Interviewer: The target is a DUF5666 domain-containing protein from an Acidobacteriota bacterium.

Target sequence: MKPARVFRAIGLFLLLAGPSLHAACTSATAAGTFGFTTTGTLILPSGPVPVGAVGLITFQLNGDVSGNQDRSVGGIFAHETITGTRTVNRDCTISLLANVFDSSGTLVRTSTIAGVLVNNGKQIRGIFETVVLANGVSLDSVLTVDADRVQGHAQ

Starting minibinder sequence: GVVKRVYYRDGDKEFVVVVDYDPDKKVYYLQVYDVASGRPVTKVFPHPGDGLSDEELREIAEEAFLIYRSLFFN

In silico complex, binder last:
Amino acid sequence: MKPARVFRAIGLFLLLAGPSLHAACTSATAAGTFGFTTTGTLILPSGPVPVGAVGLITFQLNGDVSGNQDRSVGGIFAHETITGTRTVNRDCTISLLANVFDSSGTLVRTSTIAGVLVNNGKQIRGIFETVVLANGVSLDSVLTVDADRVQGHAQ
Amino acid sequence: GVVKRVYYRDGDKEFVVVVDYDPDKKVYYLQVYDVASGRPVTKVFPHPGDGLSDEELREIAEEAFLIYRSLFFN
């Protein structure tokens, strides 16, 4: 019977295809604390402005985000705190919503960041999608983020 | 020439956004100043346009102030 031979070959192929996608990444893959750098440019009405930042960010298993950074925007330094949320997809992409607060605790901007987990979740490579001021005005940017898992603490 | 001034208070400090219109280039130029010192605290922000209403001038002034407040105020 011709269908039985084809079905046996198809059945074996289908059994082999299933497991590889479910093991790629989960929320747990990103859990923990990362040290990061951000570099690039904000595009203001006055022209491009260079940006550098370094900080710590902690990803909770439940998707909550907290952290802080030191940053320079056009040579103006500030220390800022970060809260937010993140989602990890099975393909190891990650989405981050970051709320940024000044040293007085005032929300100064919100950003969305797209990224990818690499090196078994030890590193994140990201790019800013949005930079939104407190009144909802968006700024253009070309900002990249590199993050490495910090050593030594249980999640 | 100057077509609008919009004042902002942040804590003990007062700021003004000065909106200056160039009719030849059809561009509004905005700059944020510290009122007490009279010094600018931003570069000039160009906004191409013509015939902006008073409400529209206030909107672009607010944008200029929030860029300062979010990025350059420390």
């Amino acid at each position: 019977m011709k269908p039985a031979r084809v079905f046996r070959a198809i059945g074996l192929f289908l059994l082999l295809a299933g497991p590889s996608l479910h093991a790629a990444c989960t929320s747990a893959t990103a859990a923990g604390t990362f040290g990061f750098t951000t570099t690039g440019t904000l595009i203001l009405p006055s022209g491009p402005v260079p940006v550098g930042a370094v900080g710590l960010i902690t990803f909770q298993l439940n998707g909550d985000v907290s952290g802080n950074q030191d940053r320079s925007v056009g040579g103006i330094f500030a220390h800022e705190t970060i809260t937010g949320t993140r989602t990890v997809n099975r393909d190891c992409t990650i989405s981050l919503l970051a709320n940024v607060f000044d040293s007085s605790g005032t929300l100064v901007r919100t950003s969305t960041i797209a990224g990818v987990l690499v090196n078994n979740g030890k590193q994140i490579r990201g790019i800013f999608e949005t930079v939104v001021l407190a009144n909802g005005v968006s700024l253009d940017s070309v900002l990249t983020v590199d993050a490495d898992r910090v050593q030594g603490h249980a999640q | 020439g100057v077509v609008k001034r919009v004042y902002y208070r942040d804590g003990d400090k007062e700021f003004v956004v000065v909106v200056d219109y160039d009719p030849d280039k059809k561009v509004y130029y905005l700059q944020v100043y510290d009122v007490a010192s009279g010094r600018p605290v931003t570069k000039v922000f160009p906004h191409p346009g013509d015939g902006l209403s008073d409400e529209e001038l206030r909107e672009i002034a607010e944008e200029a102030f929030l860029i300062y407040r979010s990025l350059f105020f420390n």

Designer: All structures and effects discussed here are predictions from a structural model, plausible but untested by experiment.

Interviewer: What does R69Y do to the binder?

Designer: It is predicted to be strongly deleterious. The binder's Arg69, on its helix, forms a salt bridge with the target's Asp102. With tyrosine, the binder cannot be placed reliably, so the cause is uncertain, but a rigid ring may be a poor substitute for a flexible, positive side chain.

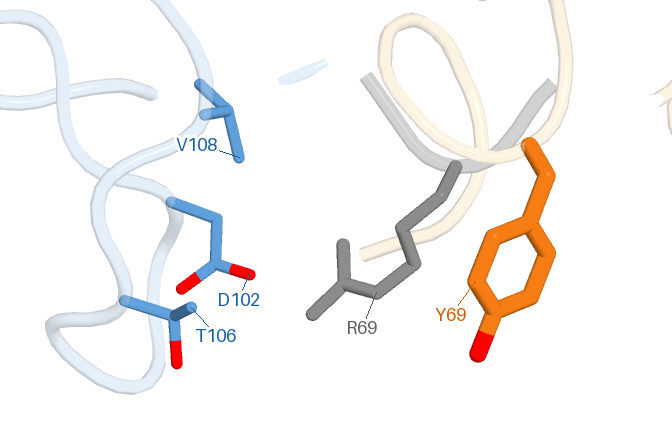
R69Y near target Asp102, Thr106 and Val108, with the old side chain gray, the new one orange and target residues blue. In every panel, a dashed line is a polar contact in that particular model; only those that persist from model to model count as bonds in the text.

Interviewer: And L71D?

Designer: This mutant is predicted to bind far more weakly. The binder's Leu71 rests against target Leu42 and Leu44, with a backbone hydrogen bond to target Arg71. Aspartate yields no dependable binding geometry, probably because burying a charge among leucines is costly.

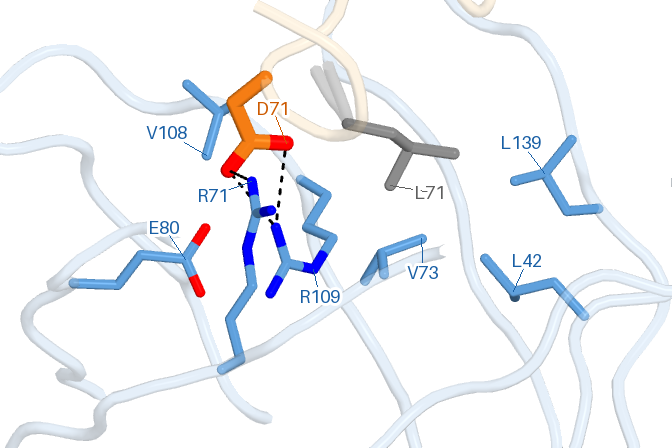
L71D among target Leu42, Arg71, Val73 and Leu139.

Interviewer: What about S70A, next door?

Designer: It is inferior by the score. The backbone of the binder's Ser70 hydrogen-bonds to target Arg71 and Arg109, while its hydroxyl bonds to the backbone of target Val108. Alanine lacks that hydroxyl, which may be why the binder's placement becomes uncertain. The starting design remains the parent.

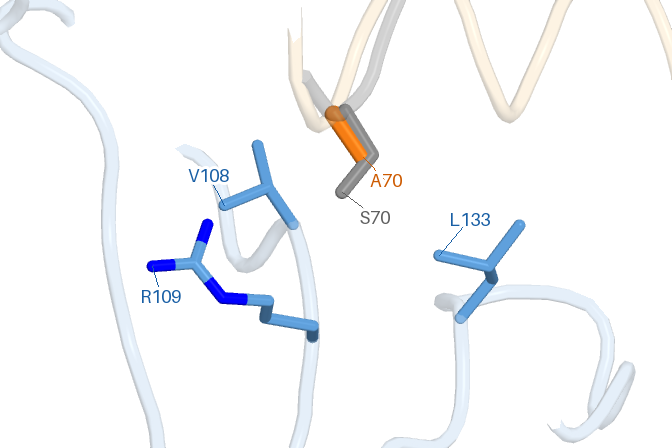
S70A beside target Val108, Arg109 and Leu133.

Interviewer: How does L71F fare?

Designer: It is predicted to bind far more tightly, and becomes the parent. Phe71 keeps the contact with target Leu42 and the backbone bond, gives up target Leu44, and reaches target Val73, Arg109 and Leu139. The larger ring seems to fill this mostly hydrophobic patch better. Elsewhere, binder Glu62 meets target Asn135, binder Leu66 meets target Leu133, and binder Ser70 trades its bond to target Val108 for one to Arg109.

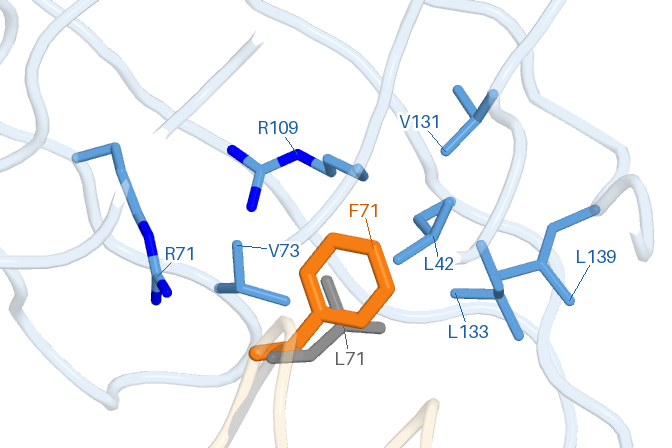
L71F among target Leu42, Val73, Arg109 and Leu139.

Interviewer: What happens with F45I?

Designer: It is predicted to destabilize the complex greatly, so Phe45 stays. In the parent, this binder strand residue lies against Pro45 and Ser46 in a target loop. Isoleucine only grazes Ser46, and binder Glu62 and Leu66 lose their contacts with target Asn135 and Leu133, respectively. A side chain that branches so near the backbone may be poorly shaped to cover the loop.

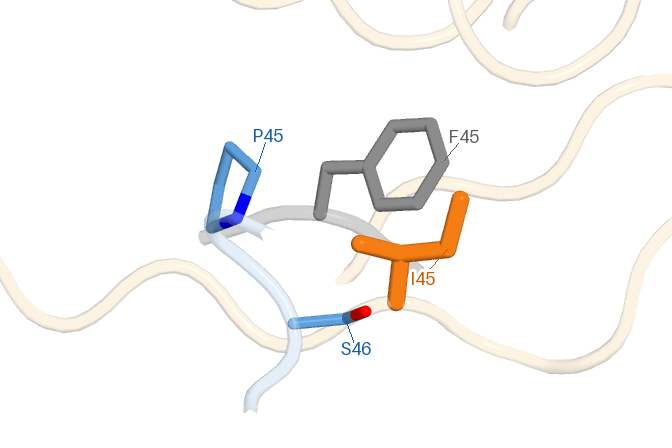
F45I opposite target Pro45 and Ser46.

Interviewer: And E63T, on the helix?

Designer: It is far superior by the score and is carried forward. The binder's Glu63 leans on target Val137. Threonine preserves that contact and adds a hydrogen bond to target Asn135. Its methyl and hydroxyl groups plausibly suit a spot where nonpolar and polar residues sit together.

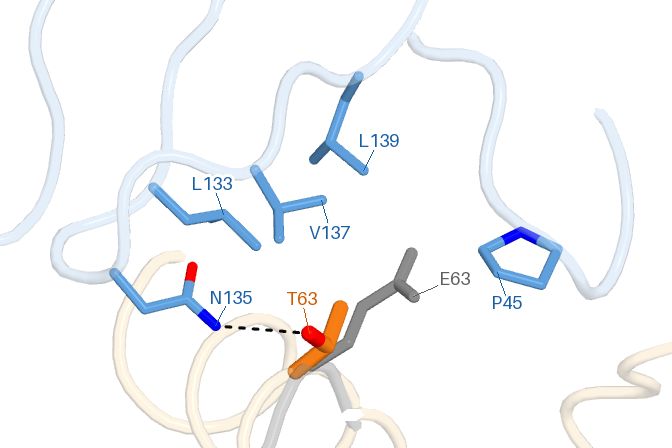
E63T near target Asn135 and Val137.

Interviewer: What does F73S do?

Designer: It is predicted to be beneficial, and joins L71F and E63T in the parent. Phe73, in the binder's terminal loop, has no consistent partner, and serine merely brushes target Ile76. The salt bridge from binder Arg69 to target Asp102 disappears too, so the contacts don't explain the gain.

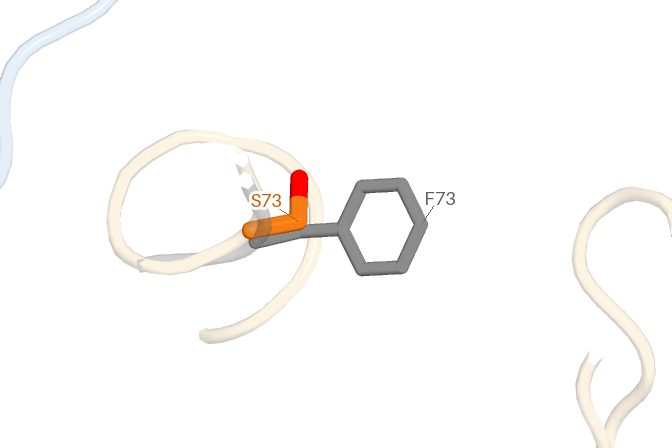
F73S, with no target residue close enough to draw.

Interviewer: How about V35I?

Designer: It is predicted to be neutral, so the parent stands. Neither valine nor isoleucine in this binder loop makes lasting contact with the target.

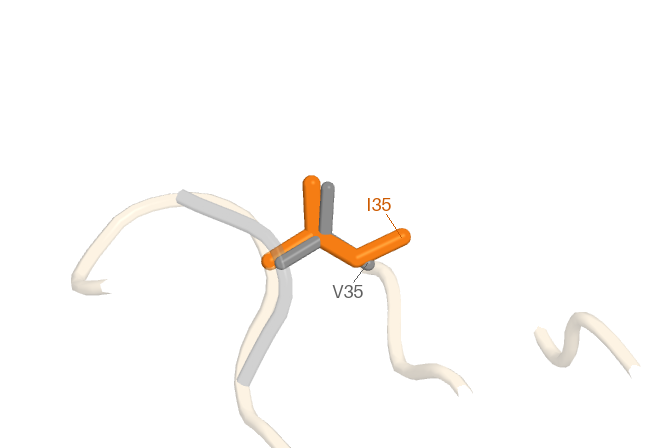
V35I, with no target residue in drawing range.

Interviewer: Back on the strand, what about F45L?

Designer: It is about level with the parent by the score and is not kept. Leucine covers target Pro45 and Ser46 as phenylalanine does. An aromatic ring therefore seems unnecessary, and since leucine and isoleucine are isomers, their difference points to shape.

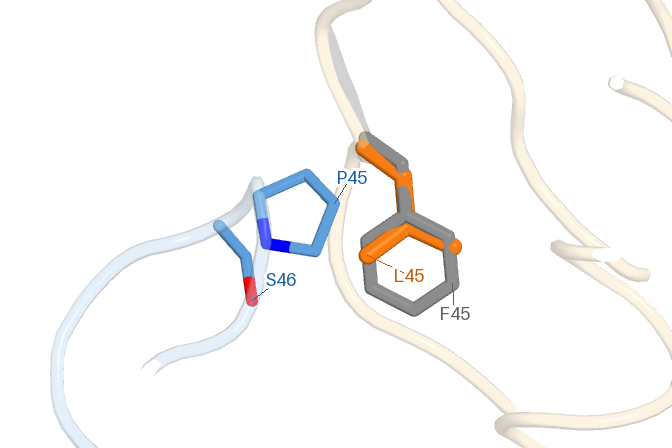
F45L opposite target Pro45 and Ser46.

Interviewer: And S70E?

Designer: Much weaker binding is predicted. Like serine, glutamate touches target Val108 and makes the backbone bond to target Arg71, but hydrogen bonding to target Arg109 is lost. A new contact between binder Phe71 and target Leu133 doesn't compensate. Together with the alanine mutant, this suggests the site favors a small side chain bearing a hydroxyl, even with arginines nearby to attract an acid.

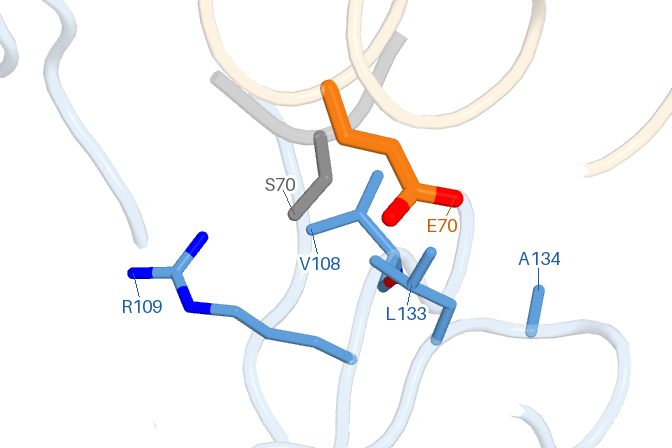
S70E beside target Val108, Arg109, Leu133 and Ala134.

Interviewer: What comes of F45M?

Designer: Predicted binding is about the same, and the parent keeps phenylalanine. Methionine also lies against target Pro45 and Ser46, consistent with a preference for hydrophobic side chains unbranched at the beta carbon.

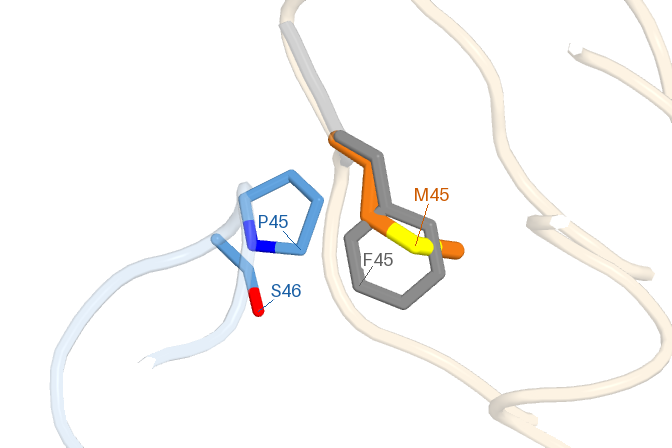
F45M opposite target Pro45 and Ser46.

Interviewer: And its neighbor, P46R?

Designer: The mutation is predicted to be neutral and is not adopted. The binder's Pro46 sits against target Pro45, whereas arginine makes a hydrogen bond with it, backbone to backbone. Unlike proline, arginine has a backbone NH to donate, and that bond may roughly offset the lost packing.

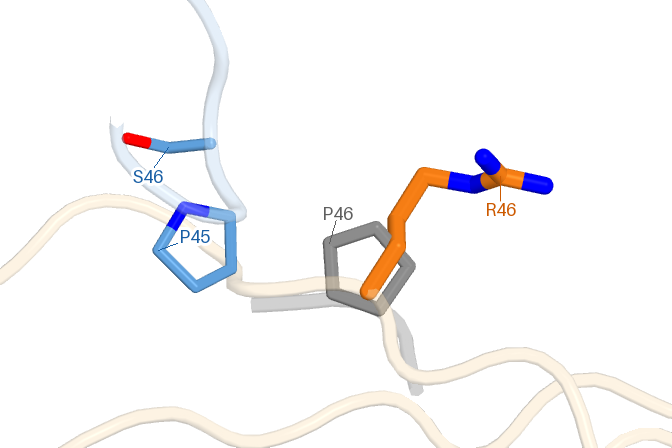
P46R near target Pro45 and Ser46.

Interviewer: E62R reverses a charge. What follows?

Designer: It roughly ties with the parent by the score, so glutamate stays. The binder's Glu62 hydrogen-bonds to target Asn135, which arginine only skims. Neither that bond nor the negative charge appears essential.

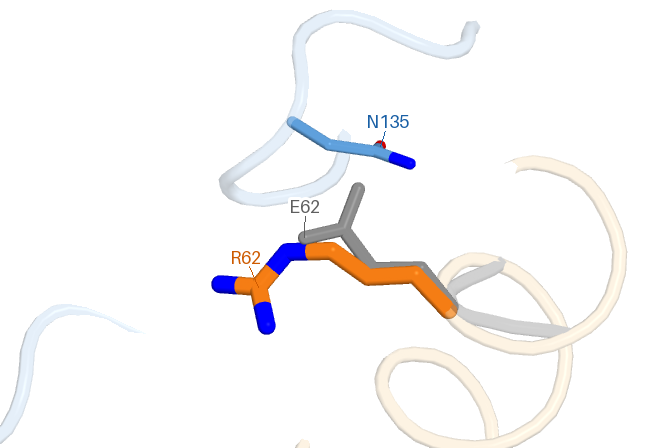
E62R beside target Asn135.

Interviewer: What about E59N?

Designer: It is predicted to leave the complex about as stable, and is set aside. Either side chain at this binder helix position scarcely reaches target Asn135.

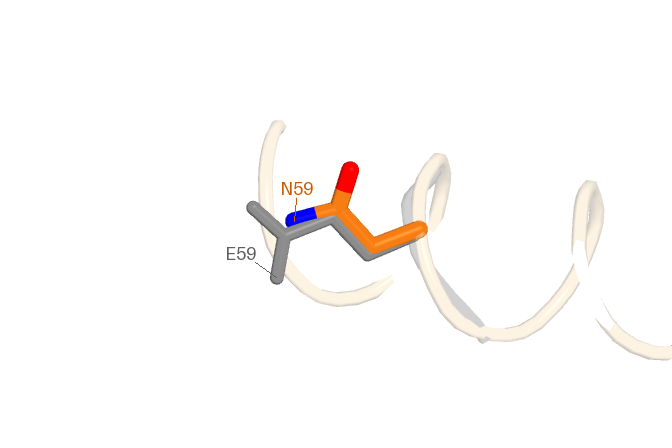
E59N, with no target residue near enough to show.

Interviewer: And E62P?

Designer: That is predicted to destabilize the complex severely. Proline loses the bond to target Asn135. Farther away, binder Phe45 and Pro46 lose their hold on the target's Pro45 and Ser46 loop, although binder Pro48 now meets Ser46. Since arginine is tolerated at position 62, the likelier cause is proline distorting the helix and shifting the binder.

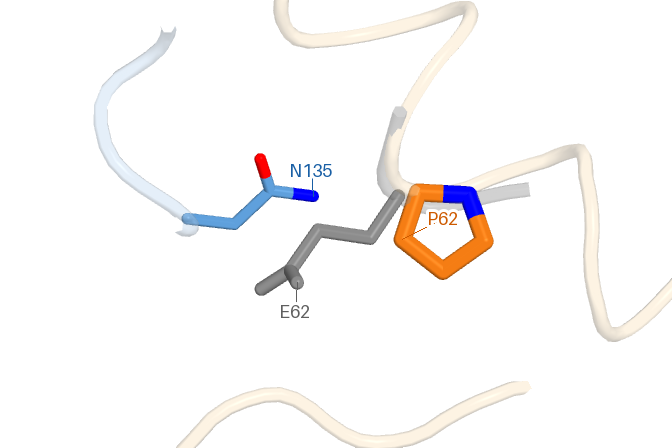
E62P beside target Asn135.

Interviewer: How does R69K compare?

Designer: It is predicted to bind about as tightly as the parent, which is retained. In this parent, Arg69 only lightly touches target Thr106 and Val108. Lysine restores the salt bridge to target Asp102 without clear benefit, so losing that bridge is unlikely to explain the tyrosine mutant on its own.

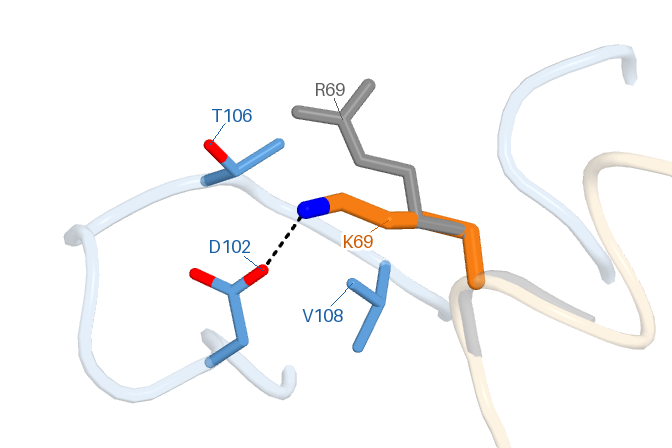
R69K near target Asp102, Thr106 and Val108.

Interviewer: What does N74I do?

Designer: The predicted effect is neutral, and the mutation is left out. The binder's terminal Asn74 grazes target Ile76 and Phe77, while isoleucine finds no stable contact despite those hydrophobic neighbors.

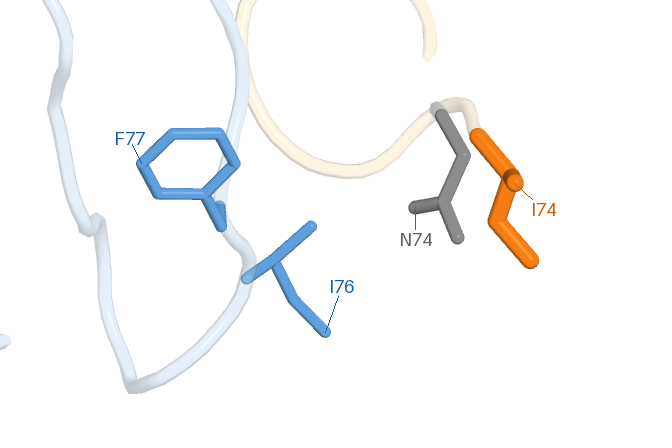
N74I near target Ile76 and Phe77.

Interviewer: Which design is best overall?

Designer: The one carrying E63T, L71F and F73S. It is far superior to the start by the score, and its interface is confidently predicted.

Its sequence: GVVKRVYYRDGDKEFVVVVDYDPDKKVYYLQVYDVASGRPVTKVFPHPGDGLSDEELREIAETAFLIYRSFFSN

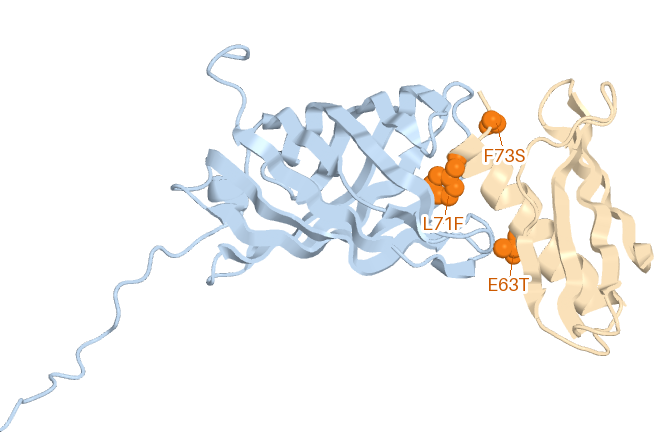
The final complex, with the target pale blue, the binder pale orange and the side chains from E63T, L71F and F73S as orange spheres.

Interviewer: So what does this target want from a binder?

Designer: The predictions favor a helix that lays Ile67, Phe71 and Phe72 over the target's hydrophobic patch of Leu42, Leu44, Val73, Ile76 and Leu139, with phenylalanine preferred to leucine at 71. They favor small hydroxyl-bearing residues alongside: binder Ser70 bonding to target Arg109, and binder Thr63 to target Asn135. Binder Leu66 covers target Leu133 through Asn135. On the binder's strand, phenylalanine, leucine or methionine at 45 suits the target's Pro45 and Ser46.

Elsewhere in the binder, serine is favored over phenylalanine at 73, arginine and lysine both serve at 69, and positions 35, 46, 59 and 74 tolerate the mutations tried. The predictions argue against isoleucine at 45, proline at 62, tyrosine at 69, alanine or glutamate at 70, and aspartate at 71.